The target is a DUF6586 family protein from Saccharospirillum, or possibly one domain of it: MNRRGLTNALLYQARLMLTLAEQEAVPAQRQACASSFEVLAHRAWLAAQCEAAESYGVSLAPETPLSELLDAWRERRPDAWELNAVQAGLGQSGHWMQQLHRYLTHWSTGVIPEGVKKADPNRIALVSDDNQEPTNHYRRILNELQQWVDDVRAQGDHS

The starting nanobody, numbered sequentially rather than by an antibody scheme, is: EVKLVESGGGLVQPGGSLRLSCAASGFDIKGYLMGWYRQTPGKQRDLVADILKDKFPNYGDSVKGRFTISRDNTKNTVYLQMNSLKPEDTAVYYCAARRPKEPEPDYWGQGTQVTVSS

The two are predicted to dock like this:
């Protein structure tokens, strides 16, 4: 299985759904795109952890629950910095990893996301999409996830 | 010659603060997981904190919220700010450099004594 390719595809799909949500004027359709973003971002997150764990010899199915993956990873290499960073992030209130992990809870409990609001026709984003409310939360999470993936990959080949 | 030289240890009262420094020479810390370990007599060295880049600190449970690890790659130096010190923090503190994928450090310092007495 091409773990890197799966992670990349899911990140790309999540980015596409967020972009569509940001452009959609119809509230129900915007919510559908936002819900799809949450599912794809969570799946990308899991794929990234599977990718990182495989570099330590831990190979589990892509749909493996995160807790099962972390347990297997800790049994093999309790010293892995990626594992420690994930557990620290999941344990810290307000951390982007904890917020992203909660997307699973939204789907499990039927909570409909409200991270993308109706566009304000008087609001103009002149410099950066990162300044747009209400999409800043999702965009920030996606950017953090992408940076996490880049950081993990950068450490894999260094001597 | 690779060296890690710790400084900043000493005697402090409970509730006080110390800042440890670890100056590296003979290699570039940029690619390393830099950390602080401590050892009391008769026990193994325990991880206190480590950090990869400026972004991924990790702390032992007993020091979370009280200690802060940081690094300055331009000075080839890593720091441990220790606040709200307790008698249980008394130990020899060692700086260590570990490649991120390796289970154990490549390099260790000589250690600096921290004593929290009351």
């Amino acid at each position: 299985m091409n773990r890197r390719g799966l992670t990349n595809a899911l990140l790309y799909q999540a980015r596409l759904m967020l972009t569509l949500a940001e452009q959609e004027a119809v509230p129900a359709q915007r919510q559908a795109c936002a819900s799809s973003f949450e599912v794809l971002a969570h799946r990308a997150w899991l794929a990234a952890q599977c990718e990182a764990a495989e570099s330590y010899g831990v190979s589990l199915a892509p749909e493996t629950p995160l807790s099962e993956l972390l347990d297997a990873w800790r049994e093999r290499r309790p010293d892995a910095w990626e594992l420690n960073a994930v557990q620290a992030g999941l344990g810290q209130s307000g951390h982007w990893m904890q917020q992203l992990h909660r997307y699973l809870t939204h789907w499990s409990t039927g909570v409909i996301p409200e991270g993308v609001k109706k566009a304000d026709p008087n609001r103009i984003a002149l410099v950066s999409d990162d300044n747009q409310e209400p999409t800043n939360h999702y965009r920030r999470i996606l950017n953090e996830l992408q940076q996490w993936v880049d950081d993990v990959r950068a450490q894999g080949d260094h001597s | 010659e690779v060296k890690l030289v710790e400084s900043g240890g000493g005697l402090v009262q409970p509730g006080g603060s110390l800042r440890l420094s670890c100056a590296a020479s003979g290699f570039d810390i940029k690619g390393y997981l830099m950390g602080w370990y401590r050892q009391t007599p008769g026990k193994q060295r325990d991880l206190v904190a480590d950090i990869l880049k400026d972004k991924f600190p990790n702390y032992g449970d007993s020091v979370k919220g009280r200690f802060t690890i940081s690094r300055d790659n331009t000075k080839n130096t890593v720091y441990l700010q220790m606040n709200s010190l307790k008698p249980e923090d008394t130990a020899v503190y060692y700086c260590a450099a570990r490649r991120p994928k390796e289970p154990e450090p490549d390099y260790w310092g000589q250690g600096t004594q921290v004593t929290v007495s009351s």

Nothing was measured in a laboratory; the structures and the effect of every mutation are computed predictions.

The first mutant, P103S, replaces a CDR3 proline that rests against target R77. It is predicted to stabilize the complex and is carried forward. The serine forms hydrogen bonds with target R77 and D79, although the gain may owe more to the removal of proline, whose ring restricts the loop backbone.

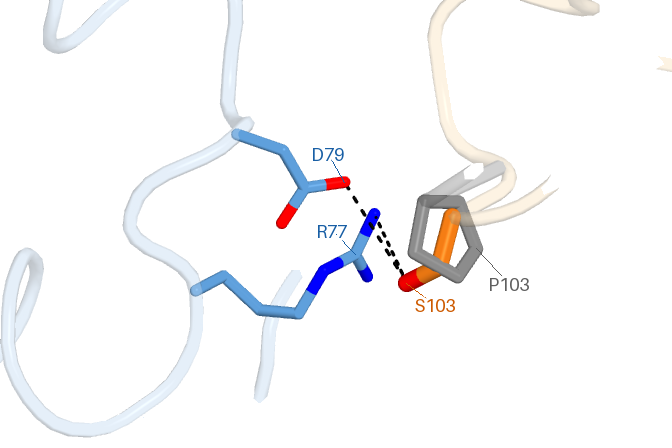
P103S beside target R77 and D79, with the old side chain in gray, the new one in orange and target residues in blue. Throughout, dashed lines are the polar contacts of just the one model drawn; the text goes by what most predictions agree on, which may be fewer bonds.

In CDR2, K55R exchanges a lysine that forms a salt bridge with target D151. The ranking is essentially unchanged, so lysine stays. Arginine keeps that bridge, adds another to target E144 and lies against Q147, but these extra contacts bring no evident benefit.

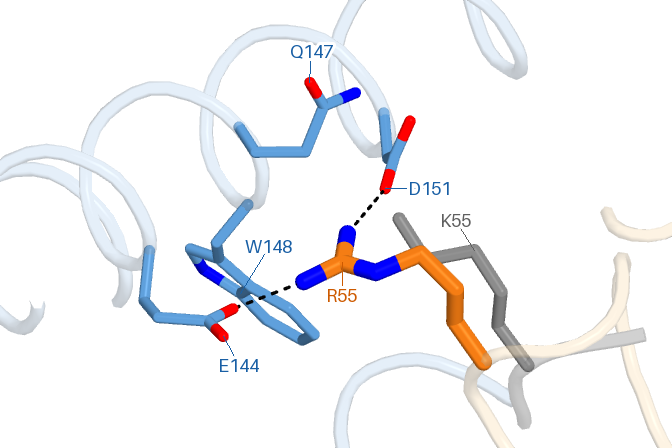
K55R with target E144, Q147, W148 and D151.

L52F alters a CDR2 leucine in contact with target W81 and Q155. This mutant ranks better and becomes the best design so far. Phenylalanine has the same partners, while binder K101 loses its salt bridge to target E82. A broad aromatic ring plausibly fits the tryptophan surface better than a branched aliphatic side chain does.

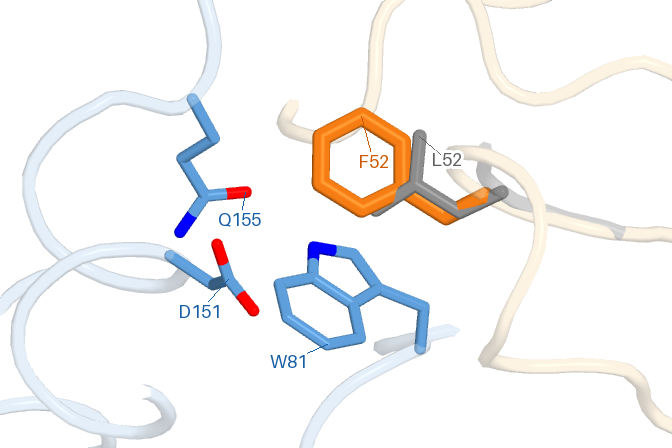
L52F with target W81, D151 and Q155.

K101N changes a CDR3 lysine that lies against target S55 and Y56, hydrogen bonds to that serine, and makes a backbone hydrogen bond with target R77. The mutation is predicted to destabilize the complex severely and is discarded. No reliable binding geometry emerges. Asparagine is probably too short to reach the lysine's partners, and it removes a positive charge near target E82.

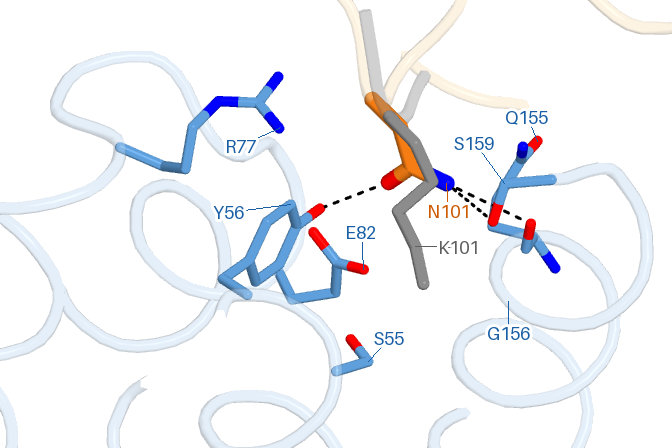
K101N among target residues including S55, Y56, R77 and E82.

The double mutant K55R/F56Y changes adjacent CDR2 residues: the lysine paired with target D151, and a phenylalanine set against target W81, W148 and D151. It ranks better, and both mutations enter the best design so far. Arginine again bridges target E144 and D151 and contacts Q147. Tyrosine preserves the ring's contacts, reaches target A85 and hydrogen bonds to D151. Since K55R alone made little difference earlier, the new hydroxyl is a plausible contributor, but F56Y is not tested alone and the gain belongs to the pair.

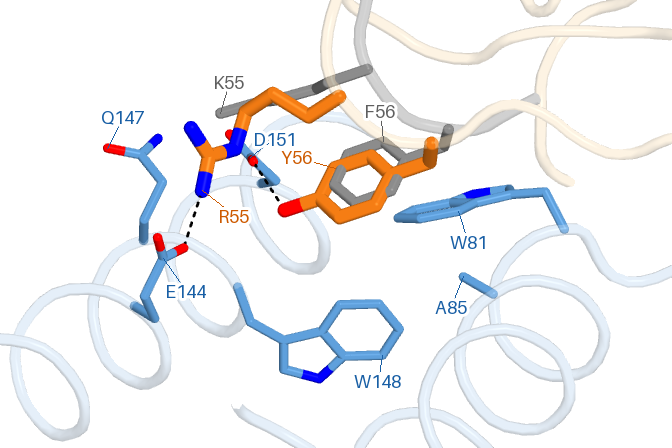
K55R/F56Y with target W81, A85, E144, Q147, W148 and D151.

R55Q puts a neutral amide in place of that arginine, which spans target E144, Q147 and D151. Destabilization is predicted, and arginine is retained. Glutamine only grazes target Q147 and D151 and forms no salt bridge, suggesting that polarity alone cannot replace a positive charge beside this acidic stretch of helix.

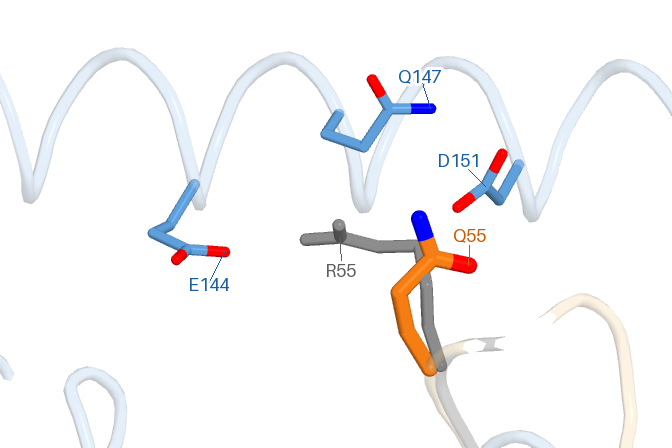
R55Q with target E144, Q147 and D151.

K53S shortens another CDR2 lysine, one that leans on target D151. The mutant ranks level with the best design so far and is not adopted. Serine has no persistent target contact, while in CDR3, binder R98 gains contact with target D79, and binder P100 and E102 gain backbone hydrogen bonds to target Y56 and R77, respectively. Either the lysine contributes little or these gains offset its loss.

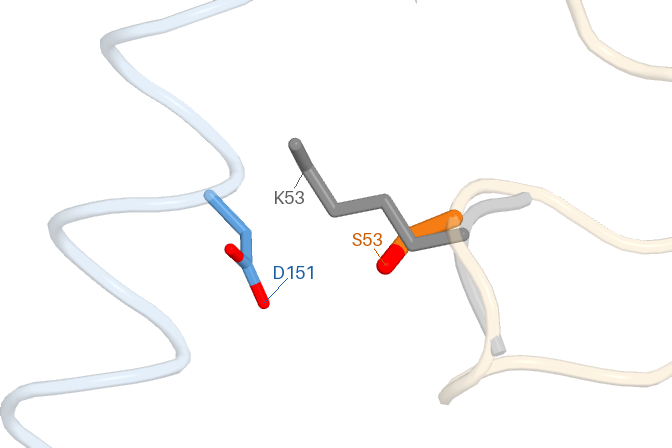
K53S beside target D151.

Back in CDR3, S103H replaces the serine that hydrogen bonds to target R77 and D79. Predicted stability holds steady, and serine remains. Histidine keeps a hydrogen bond to target D79 and rests against R77, so the site appears to have room for a larger residue.

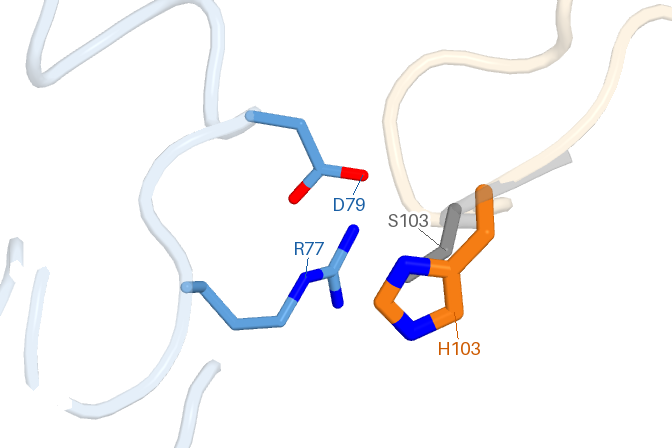
S103H with target R77 and D79.

Y56M substitutes methionine for the binder tyrosine that contacts target W81, A85 and W148 and hydrogen bonds to D151. The mutant ranks far worse and is dropped. It cannot be placed on the target with confidence. Methionine is hydrophobic but flexible, and the likely deficit is the flat, rigid ring that both phenylalanine and tyrosine present to the target's tryptophans.

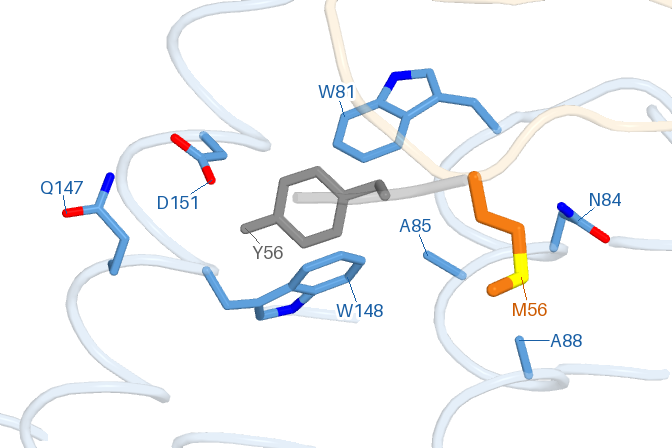
Y56M among target residues including W81, A85, W148 and D151.

R55K/Y56Q alters both the arginine that bridges target E144 and D151 and the tyrosine lying against target W81, A85, W148 and D151. A large destabilization is predicted, and neither mutation is kept. The modelled arrangement is too uncertain to assign contacts. Although the two effects are not separated, loss of the ring is the likelier cause, because earlier designs tolerate lysine at binder position 55 and Y56M alone is similarly damaging.

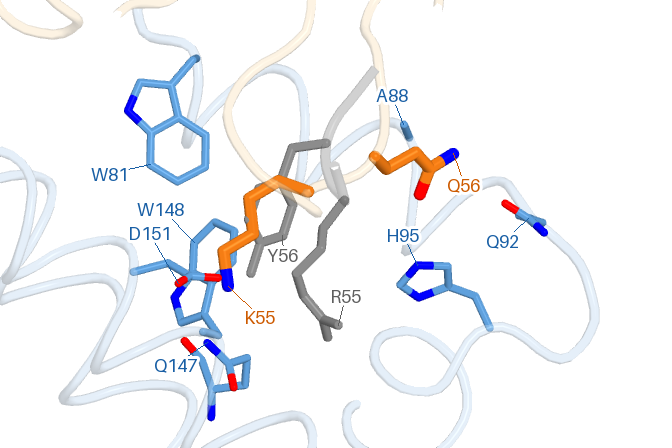
R55K/Y56Q laid onto the earlier design's pose, with target residues including W81, Q147, W148 and D151.

In CDR1, G31E adds an acidic side chain where glycine only brushes target H158. There is no appreciable change in rank, and glycine stays. Glutamate finds no lasting partner on the target, as might be expected at the margin of the interface.

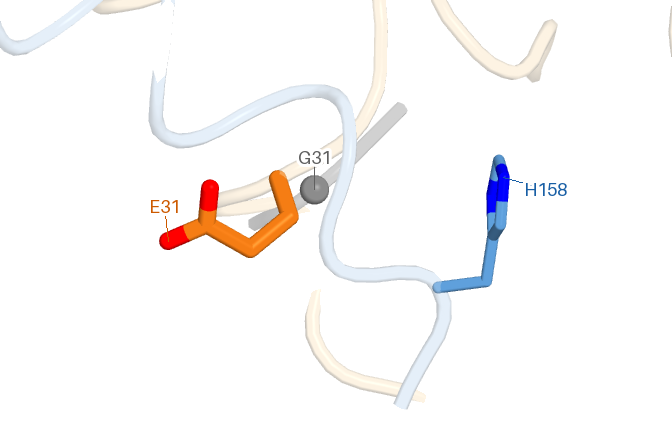
G31E near target H158.

S103Y introduces a bulky ring in place of the serine bonded to target R77 and D79. The predicted effect is neutral, so the mutation is set aside. Tyrosine lies against target R77 without either hydrogen bond. Meanwhile, binder P100 gains contact with target W81, binder E102 gains a backbone hydrogen bond to target R77, and binder K101 loses contact with target Q155. The similar standing of serine, histidine and tyrosine supports the idea that escaping proline matters more here than any particular bond.

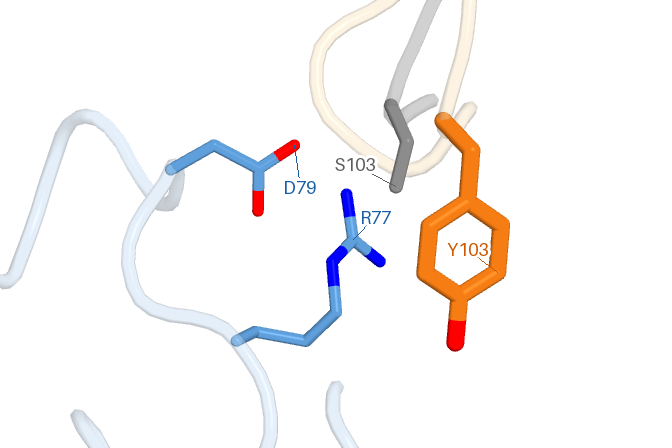
S103Y with target R77 and D79.

G31S places a small polar residue at the CDR1 glycine that skims target H158. This mutant ranks about the same and is not carried forward. Like glutamate, serine makes no consistent target contact, which probably explains the indifference.

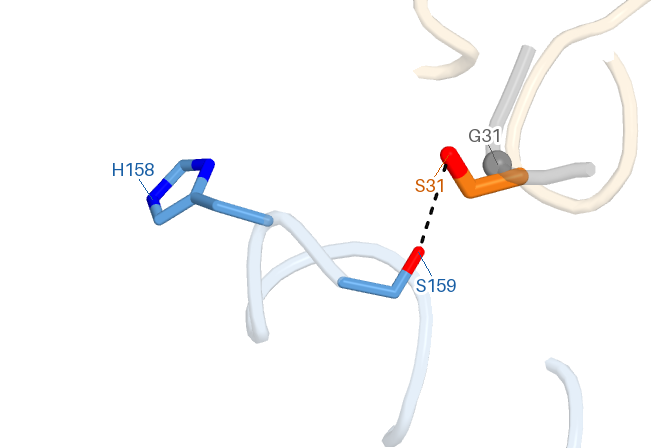
G31S near target H158 and S159.

R55Y trades the arginine engaging target E144, Q147 and D151 for an aromatic residue. The result ranks worse, leaving arginine in place. Tyrosine makes only glancing contact with target D151. Both uncharged replacements thus lose the salt bridges and fall behind, whereas lysine and arginine rank alike, pointing to charge as the relevant property.

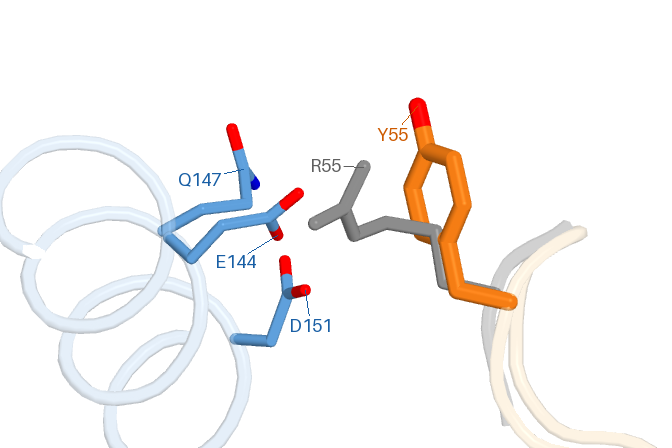
R55Y with target E144, Q147 and D151.

K101R modifies the CDR3 lysine, which in the best design so far hydrogen bonds to target S55, contacts target Y56 and Q155, makes a backbone hydrogen bond with R77 and again forms a salt bridge with E82. The complex is predicted to be about as stable as before, and lysine is kept. Arginine preserves these interactions apart from the salt bridge. Set beside K101N, this suggests that a long, positively charged side chain suits the site even without that specific ion pair.

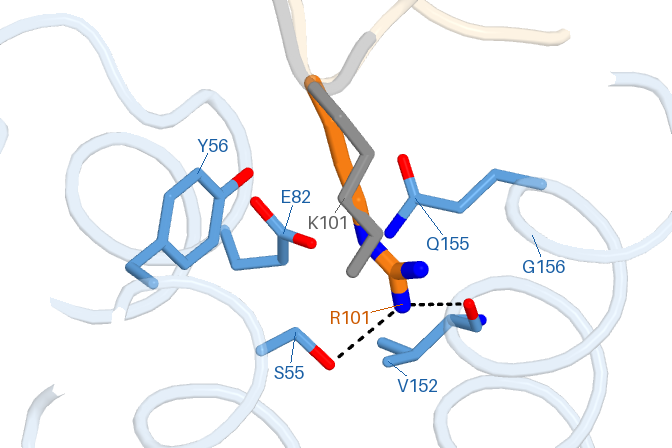
K101R among target residues including S55, Y56, E82 and Q155.

The best design overall is L52F/K55R/F56Y/P103S, which ranks far better than the starting nanobody and has a confidently predicted interface. Its sequence is: EVKLVESGGGLVQPGGSLRLSCAASGFDIKGYLMGWYRQTPGKQRDLVADIFKDRYPNYGDSVKGRFTISRDNTKNTVYLQMNSLKPEDTAVYYCAARRPKESEPDYWGQGTQVTVSS

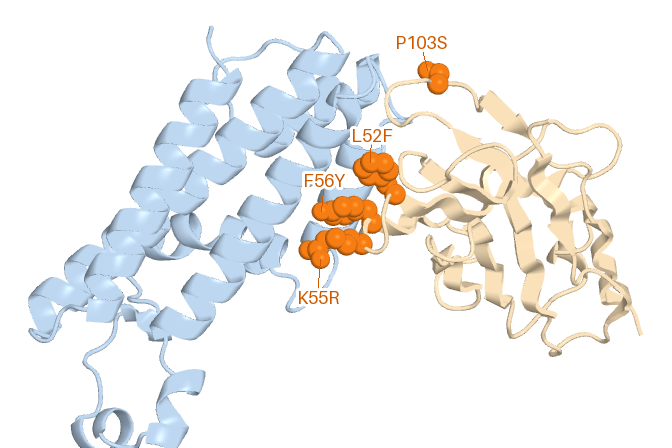
The whole final complex, with the target in pale blue, the binder in pale orange and the side chains of L52F/K55R/F56Y/P103S as orange spheres.

The predictions favor a binder that engages this target through CDR2 and CDR3. In CDR2, they call for an aromatic ring at position 56 against target W81 and W148, with tyrosine also able to hydrogen bond to D151. They prefer phenylalanine to leucine at binder position 52, beside target W81, and a positive charge at binder position 55, facing target E144 and D151. In CDR3, they favor lysine or arginine at position 101, reaching target S55 and Y56, while binder position 103 accepts serine, histidine or tyrosine. Binder positions 31 and 53 tolerate the substitutions tried. Binder L33, N58, R98 and P100 also contact the target, but their importance is untested. The choices to avoid, as predicted to weaken the complex, are a nonaromatic residue at binder position 56, a short neutral one at 101, an uncharged one at 55 and proline at 103.